User: How does a binder grip a surface that mixes charged side chains with aromatic rings? The target is an HNH endonuclease, and the site spans helices and loops bearing arginines, tyrosines, leucines and a glutamate. The binder is a nanobody.

Target sequence: MYKILNAQKTAANRLGVTIKPSRLKNKKLDVFKKGVKVASIGDIRYNDFHIYRKLEREGKVPKGTANERRNLYKLRHNQECRAKGTPGFYACNILW

Starting nanobody: QVQLQESGGGLVQAGGSLRLSCTTSGFTFRLSAMSWFRQAPGEEREFVGEIGASSRITRYADSVKGRFTISRDNAKNTFYLQMNSLKTEDTAVYYCARAEYPGVPPGLLEAYDPWGQGTQVTVSS

Computed backbone of the complex, before any changes:
Amino acid sequence: MYKILNAQKTAANRLGVTIKPSRLKNKKLDVFKKGVKVASIGDIRYNDFHIYRKLEREGKVPKGTANERRNLYKLRHNQECRAKGTPGFYACNILW
Amino acid sequence: QVQLQESGGGLVQAGGSLRLSCTTSGFTFRLSAMSWFRQAPGEEREFVGEIGASSRITRYADSVKGRFTISRDNAKNTFYLQMNSLKTEDTAVYYCARAEYPGVPPGLLEAYDPWGQGTQVTVSS
């Protein structure tokens, strides 16, 4: 089960949504706006920014890995990161 | 069409050195994290190491740390594997690969696309 960090809750609140661990086994988070699920985000098989930060602290990847992968994600998914209200928008701003 | 081509393989004595190249085309190389894998006969492909895009941060499998070095030249759309202090256990076909997404972990081989065709490295005792 995916662990939600306080930083992710804060990011969600800034976007006007709340987050819970996804009920879908292959997804990380369900996103709710005004009590209604609007997205399920993040493939559980893949890392994200916060997982890379954890791996850095554990010495499993070099320091700086999380920031680099975040930058790559945002460059590759630039339009999705700006498309407010879409699953890609929430993934970009909550998981990256 | 996205293409990766390895070169530089060959026969080398144990303790020797060899430098592999992976030349790329058809994608924005400077924005891609790139990886080396290897495969010995009868085994699955094994992660060797990776190099980040703009940060050039490198990460290596424990079996090659301190002996192998990955570098890249974005002007040539090429990245390299410098292999030093080679052992017979390093004998394998070496592949370069692009991680499809920034979050691909090394063990998720199906999320690497494309792969090169491979170059044989044989380390004699």

Expert: In general, buried charges need polar partners to make up for lost water, while rings and hydrocarbon side chains need a surface that fits them. All structures and outcomes discussed here are computed predictions, not experimental measurements. Residues are numbered sequentially along each chain, without an antibody numbering scheme.

User: In the binder's CDR2, Glu50 forms a salt bridge with target Arg69. Is E50L likely to harm binding?

Expert: Yes, it is predicted to be very harmful, and the starting design remains the parent sequence. The variant has no reliable placement on the target. Leucine cannot pair with a charge, so Arg69 probably loses an important partner.

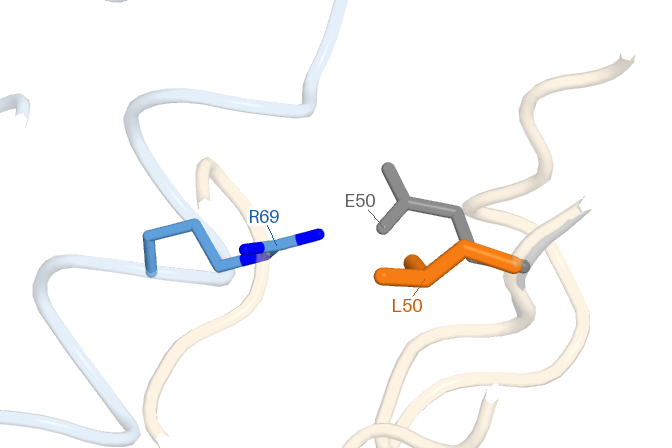
E50L laid onto the parent's pose near target Arg69, with the old side chain gray, the new one orange and target residues blue. Each close-up shows one of several predicted models, with close polar atoms joined by dashes; the description keeps to bonds found in a majority of the models.

User: Binder Gly52, also in CDR2, only grazes target Glu68. Is G52Y an improvement over the parent sequence?

Expert: No, it is a large predicted step backward, and the binding geometry becomes uncertain. Glycine has no side chain, and there may be no room for a ring here.

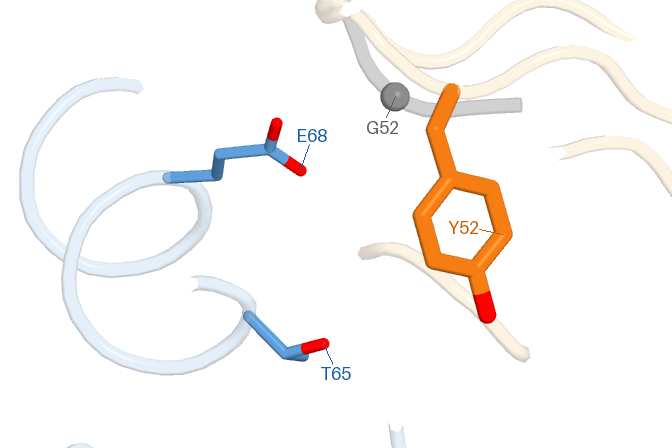
G52Y with target Thr65 and Glu68.

User: Pro102 in CDR3 hydrogen-bonds through its backbone to target Tyr52 and Arg69, and rests against Arg69, Leu72 and Tyr73. How would P102D change engagement?

Expert: It sharply weakens predicted engagement, leaving no trustworthy pose. Aspartate probably costs the loop some rigidity while putting a charge where a nonpolar ring fits.

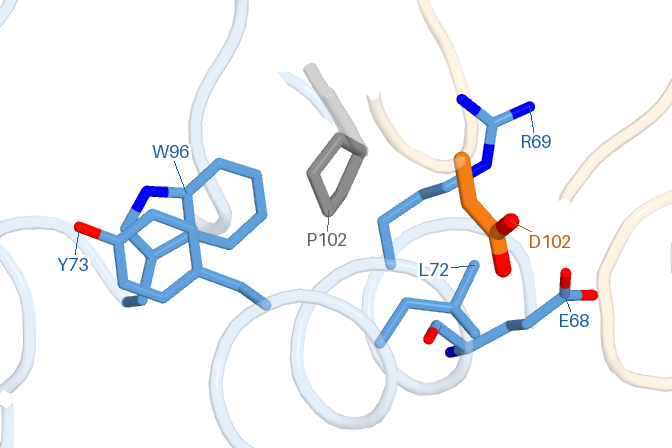
P102D laid onto the parent's pose among target Glu68, Arg69, Leu72, Tyr73 and Trp96.

User: Leu31 in CDR1 lightly brushes target Leu72 and Leu75. Assess whether L31R damages binding.

Expert: It doesn't; predicted binding is stable, and the parent sequence keeps leucine. Arginine lies against target Leu75, and its backbone hydrogen-bonds to target Arg76. These contacts bring no clear benefit, perhaps because ordering a long, flexible side chain has its own cost.

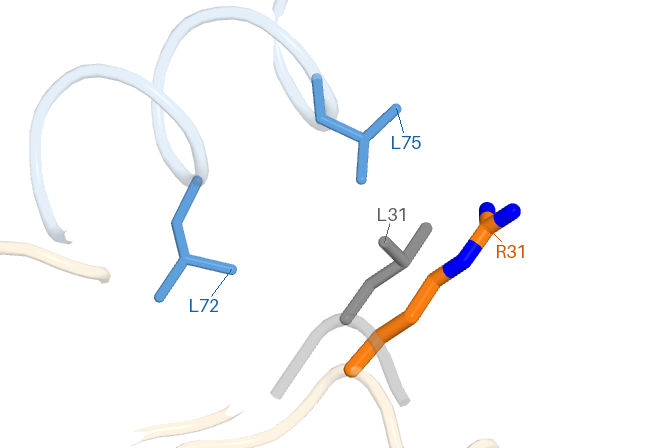
L31R with target Leu72 and Leu75.

User: Val104 in CDR3 sits against target Tyr46. Is V104I likely to be harmful?

Expert: Yes, the prediction is worse. Isoleucine still meets Tyr46, so the contacts alone do not explain the loss.

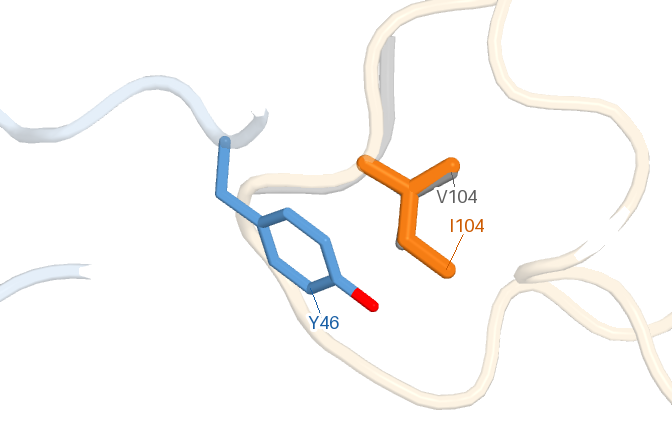
V104I beside target Tyr46.

User: Binder Gly103 in CDR3 shares a backbone-to-backbone hydrogen bond with target Asn47. Does G103R improve on the parent sequence?

Expert: No, predicted binding falls steeply, and no dependable complex emerges. The hydrogen bond may require a close approach or a backbone shape that glycine allows and arginine does not.

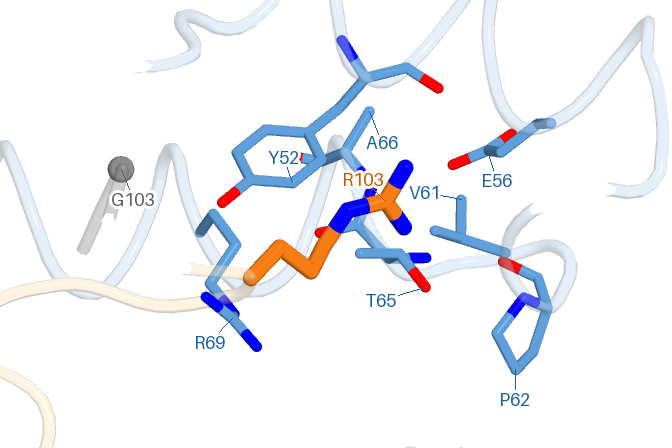
G103R laid onto the parent's pose near target Tyr52, Glu56, Val61, Pro62, Thr65 and Arg69.

User: Back at binder Pro102, nestled against target Arg69, Leu72 and Tyr73, how would P102I change engagement?

Expert: It greatly weakens modelled engagement, and the binder cannot be placed with confidence. Since both a charged and a nonpolar replacement fare badly, proline's compact ring and constrained backbone seem to matter more than hydrophobicity alone.

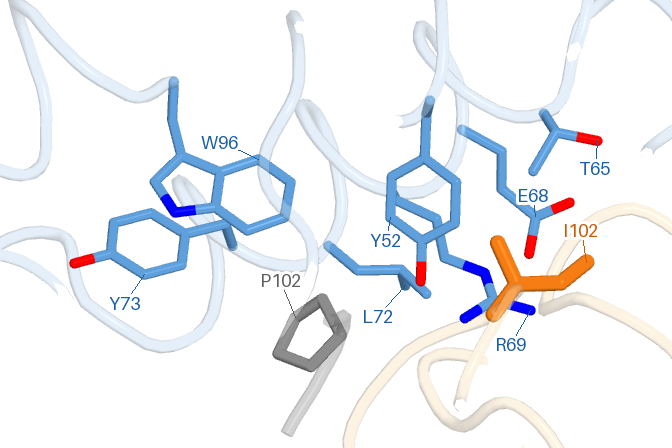
P102I laid onto the parent's pose near target Tyr52, Arg69, Leu72, Tyr73 and Trp96.

User: Binder Gly52 has only marginal contact with target Glu68. Assess whether G52R damages binding.

Expert: It does; predicted binding suffers badly, with no convincing pose. Arginine could in principle pair with the glutamate, yet it fares poorly, as tyrosine does. Lack of space would explain both.

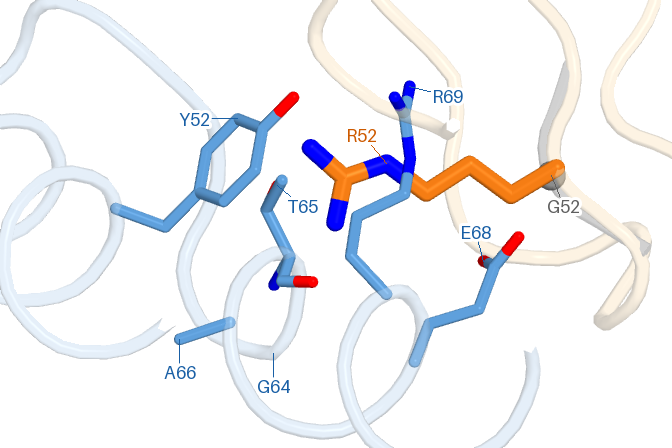
G52R laid onto the parent's pose near target Tyr52, Gly64, Thr65, Glu68 and Arg69.

User: Ser32 in CDR1 has no consistent contact with the target. Is S32Y likely to hurt binding?

Expert: No, it is predicted to help, and S32Y enters the parent sequence. The tyrosine lies against target Arg76, while binder Pro102 stops packing against target Arg69. The longer side chain probably spans a gap that serine cannot.

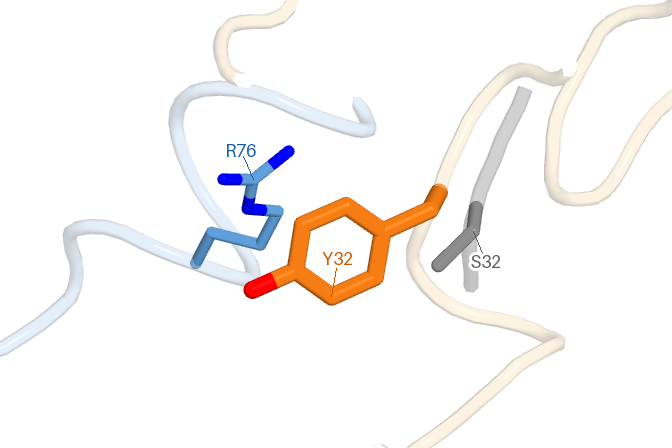
S32Y with target Arg76.

User: Next door, binder Ala33 just reaches target Arg69 and Leu72. Is A33V an improvement on this new parent sequence?

Expert: Yes, it is a predicted improvement and is carried forward with S32Y. Valine presses against Arg69, plausibly filling spare space. Target Glu68 also gains a hydrogen bond with the backbone of binder Ser54 and contact with binder Ile57, so a small shift in CDR2 may contribute.

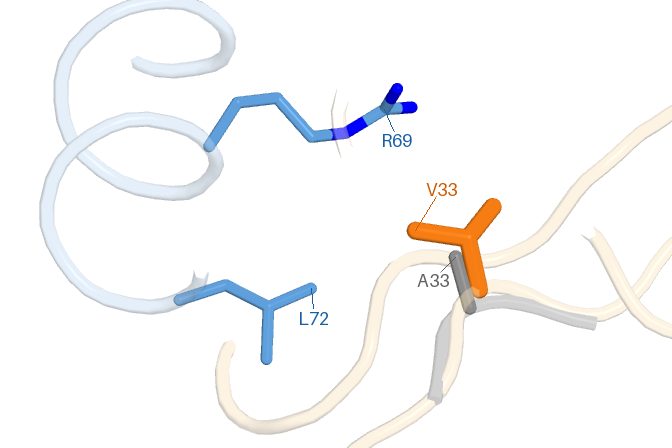
A33V with target Arg69 and Leu72.

User: Ala111 in CDR3 rests on target Tyr46. How would A111W change engagement?

Expert: It severely weakens computed engagement. Tryptophan keeps the contact and adds a hydrogen bond to Tyr46, so the contacts do not account for the result. Its bulk may strain a spot suited to a methyl group.

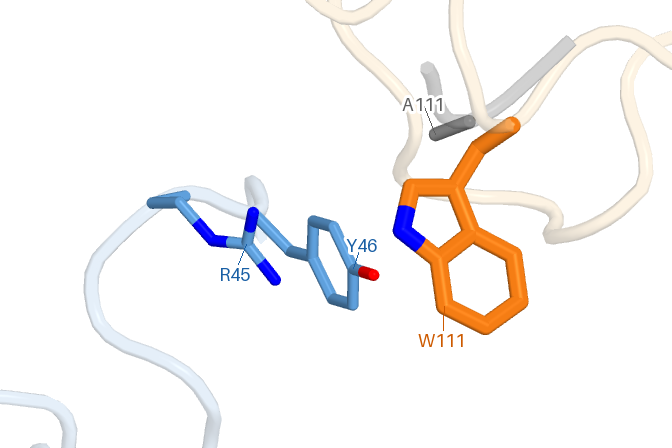
A111W with target Arg45 and Tyr46.

User: Binder Tyr101 in CDR3 now touches target Tyr46, Tyr73, His77 and Trp96. Assess whether Y101P damages binding.

Expert: It does; expected binding suffers heavily. Proline retains only the contact with Tyr46. The likely cost is removing a ring from this aromatic cluster, and proline may also distort the loop.

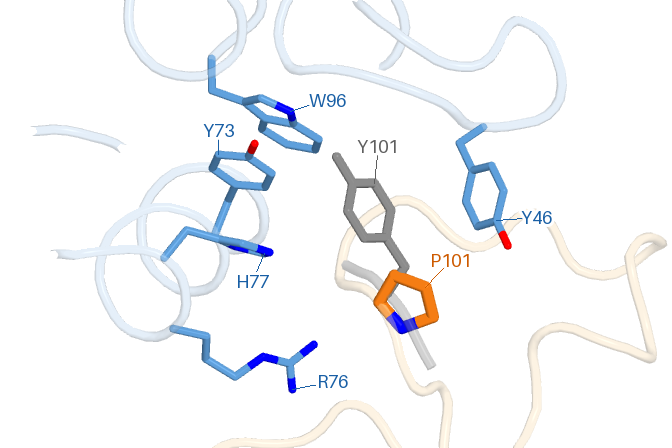
Y101P among target Tyr46, Tyr73, Arg76, His77 and Trp96.

User: Ala99 in CDR3 skims target Arg76. Is A99G likely to be harmful?

Expert: No, it is predicted to be neutral, and alanine stays. Glycine is just as peripheral to Arg76, while binder Pro102 picks up contact with target His77. The alanine's methyl group apparently contributes little.

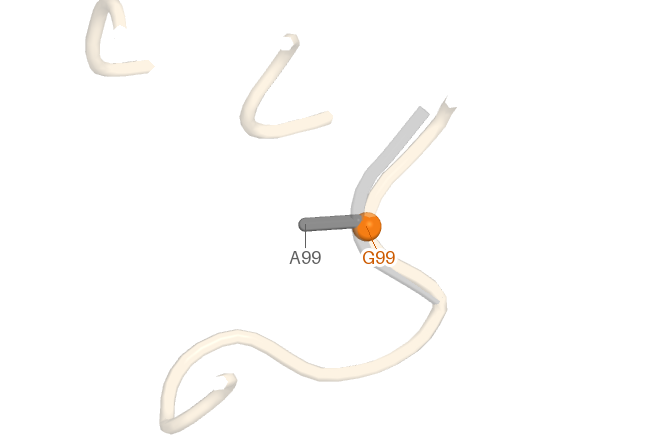
A99G, with no target residue close enough to be drawn.

User: Binder Tyr32 leans on target Arg76. Is Y32E an improvement over the parent sequence?

Expert: No, the predictions put it on par, so tyrosine is retained. Glutamate forms a salt bridge with Arg76, and binder Pro102 gains contact with that arginine, but binder Glu100 loses its backbone hydrogen bond to it. Charge pairing and ring packing appear to be comparable ways of engaging Arg76.

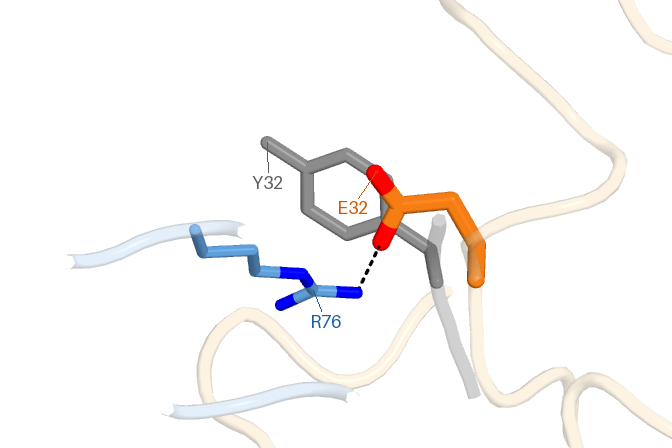
Y32E with target Arg76.

User: Returning to binder Ala111, which lies against target Tyr46, how would A111I change engagement?

Expert: It weakens predicted engagement. Isoleucine still touches Tyr46, and binder Pro102 gains contact with target Arg76. The loss is smaller than with tryptophan, consistent with a penalty that grows with side-chain size.

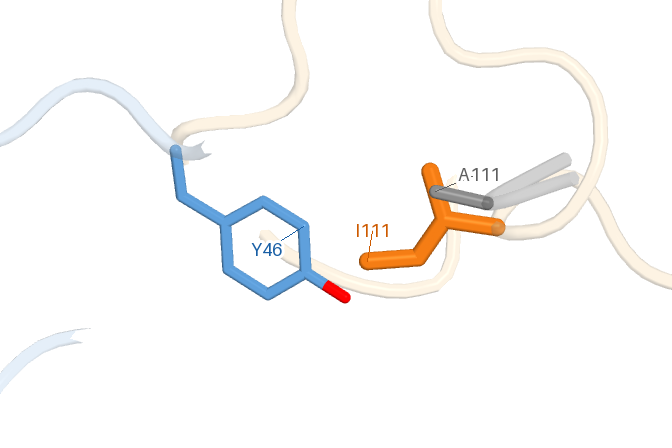
A111I beside target Tyr46.

User: Thr58 in CDR2 makes only glancing contact with target Pro62. Assess whether T58V damages binding.

Expert: It doesn't; predicted binding improves, and T58V joins S32Y and A33V in the parent sequence. The contacts are unchanged and offer no explanation. Exchanging a hydroxyl for a methyl preserves the branched shape and might help the binder's own structure around CDR2.

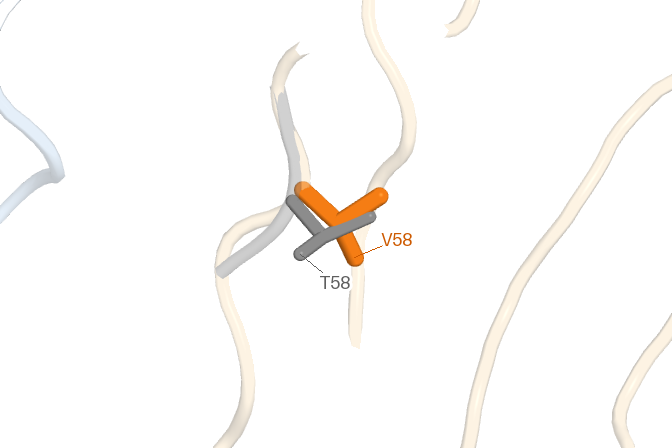
T58V, with no target residue near enough to be shown.

User: Binder Val58 likewise hardly reaches target Pro62. Is V58F likely to harm binding?

Expert: Yes, the predicted harm is large, so valine stays. Phenylalanine remains at the margin, but contacts change elsewhere. Binder Ile57 trades target Pro62 for Thr65, binder Pro102 regains its packing against target Arg69, and binder Leu31 loses the packing against target Leu75 and the backbone hydrogen bond to Arg76 that it has in the parent sequence. The ring may be changing how the loops sit on the target.

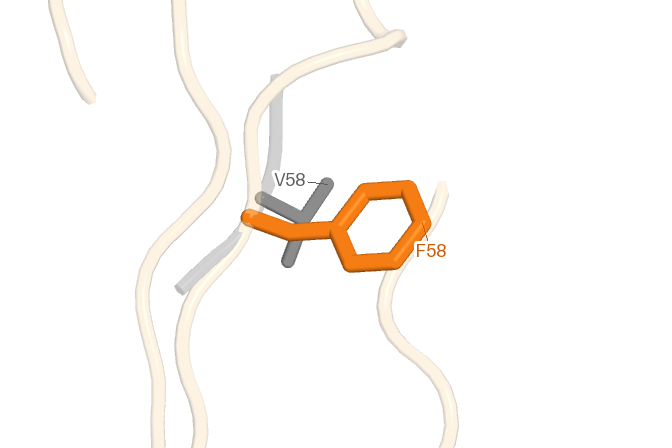
V58F, with no target residue within drawing range.

User: In the current parent sequence, binder Tyr101 contacts target Tyr46, Tyr73 and Trp96. Is Y101F an improvement?

Expert: No, it is modelled as about equal and is not carried forward. Phenylalanine keeps those contacts and also touches target His77. Together with the Y101P trial, this suggests that the aromatic ring matters and its hydroxyl is dispensable.

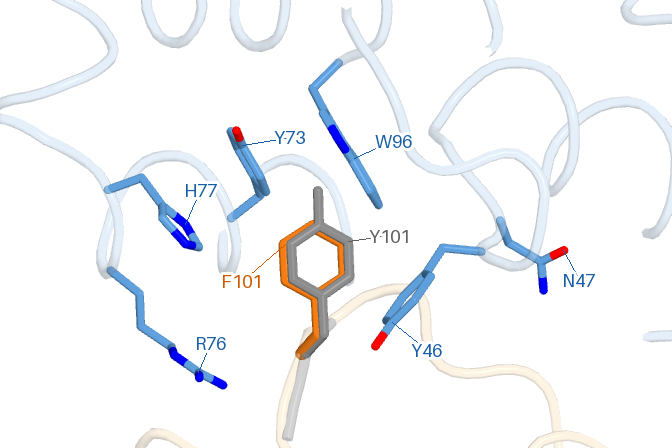
Y101F among target Tyr46, Asn47, Tyr73, Arg76, His77 and Trp96.

User: Binder Val104 now only brushes target Tyr46 and Tyr52. How would V104L change engagement?

Expert: It weakens predicted engagement. Leucine makes fuller contact with Tyr46, but binder Leu31 loses its backbone hydrogen bond to target Arg76. As isoleucine also falls short, a side chain larger than valine may disturb the fit.

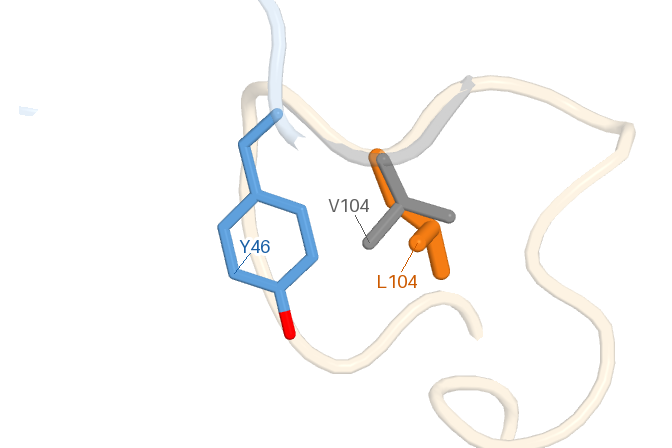
V104L beside target Tyr46.

User: Which design ranks best overall?

Expert: The S32Y+A33V+T58V variant, which is predicted to bind far better than the starting nanobody and has a confidently modelled interface.

Its sequence: QVQLQESGGGLVQAGGSLRLSCTTSGFTFRLYVMSWFRQAPGEEREFVGEIGASSRIVRYADSVKGRFTISRDNAKNTFYLQMNSLKTEDTAVYYCARAEYPGVPPGLLEAYDPWGQGTQVTVSS

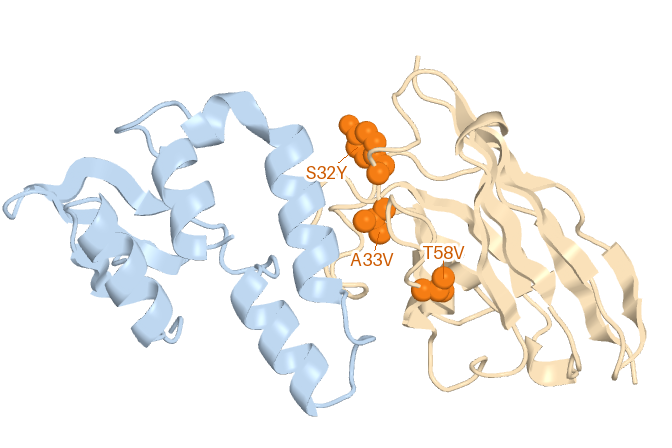
The whole final complex, with the target pale blue, the binder pale orange and the side chains of S32Y+A33V+T58V as orange spheres.

User: What does this target want from a binder?

Expert: The predictions favor a closely fitted CDR3. That means an aromatic ring at binder position 101, tyrosine or phenylalanine, against target Tyr46, Tyr73 and Trp96. Next come proline at 102 against target Leu72 and Tyr73, and glycine at 103 pairing with the backbone of target Asn47. Binder Leu108 rests on target Arg45 and Tyr46, and binder Glu110 forms a salt bridge with that arginine, though no trial tests either.

The target's other arginines at this site also appear to want partners. For Arg69, the predictions favor binder Glu50 for its charge and Val33 for packing. For Arg76, they favor a side chain at binder position 32 that can reach it, either tyrosine or glutamate. At the edge of the interface, valine is preferred at binder position 58.

They disfavor removing the charge of binder Glu50, giving up the aromatic ring at 101, replacing Pro102, or adding bulk at binder Gly52, Val58, Gly103, Val104 or Ala111. At those positions, the larger side chains tried are predicted to bind worse, even when they add a contact.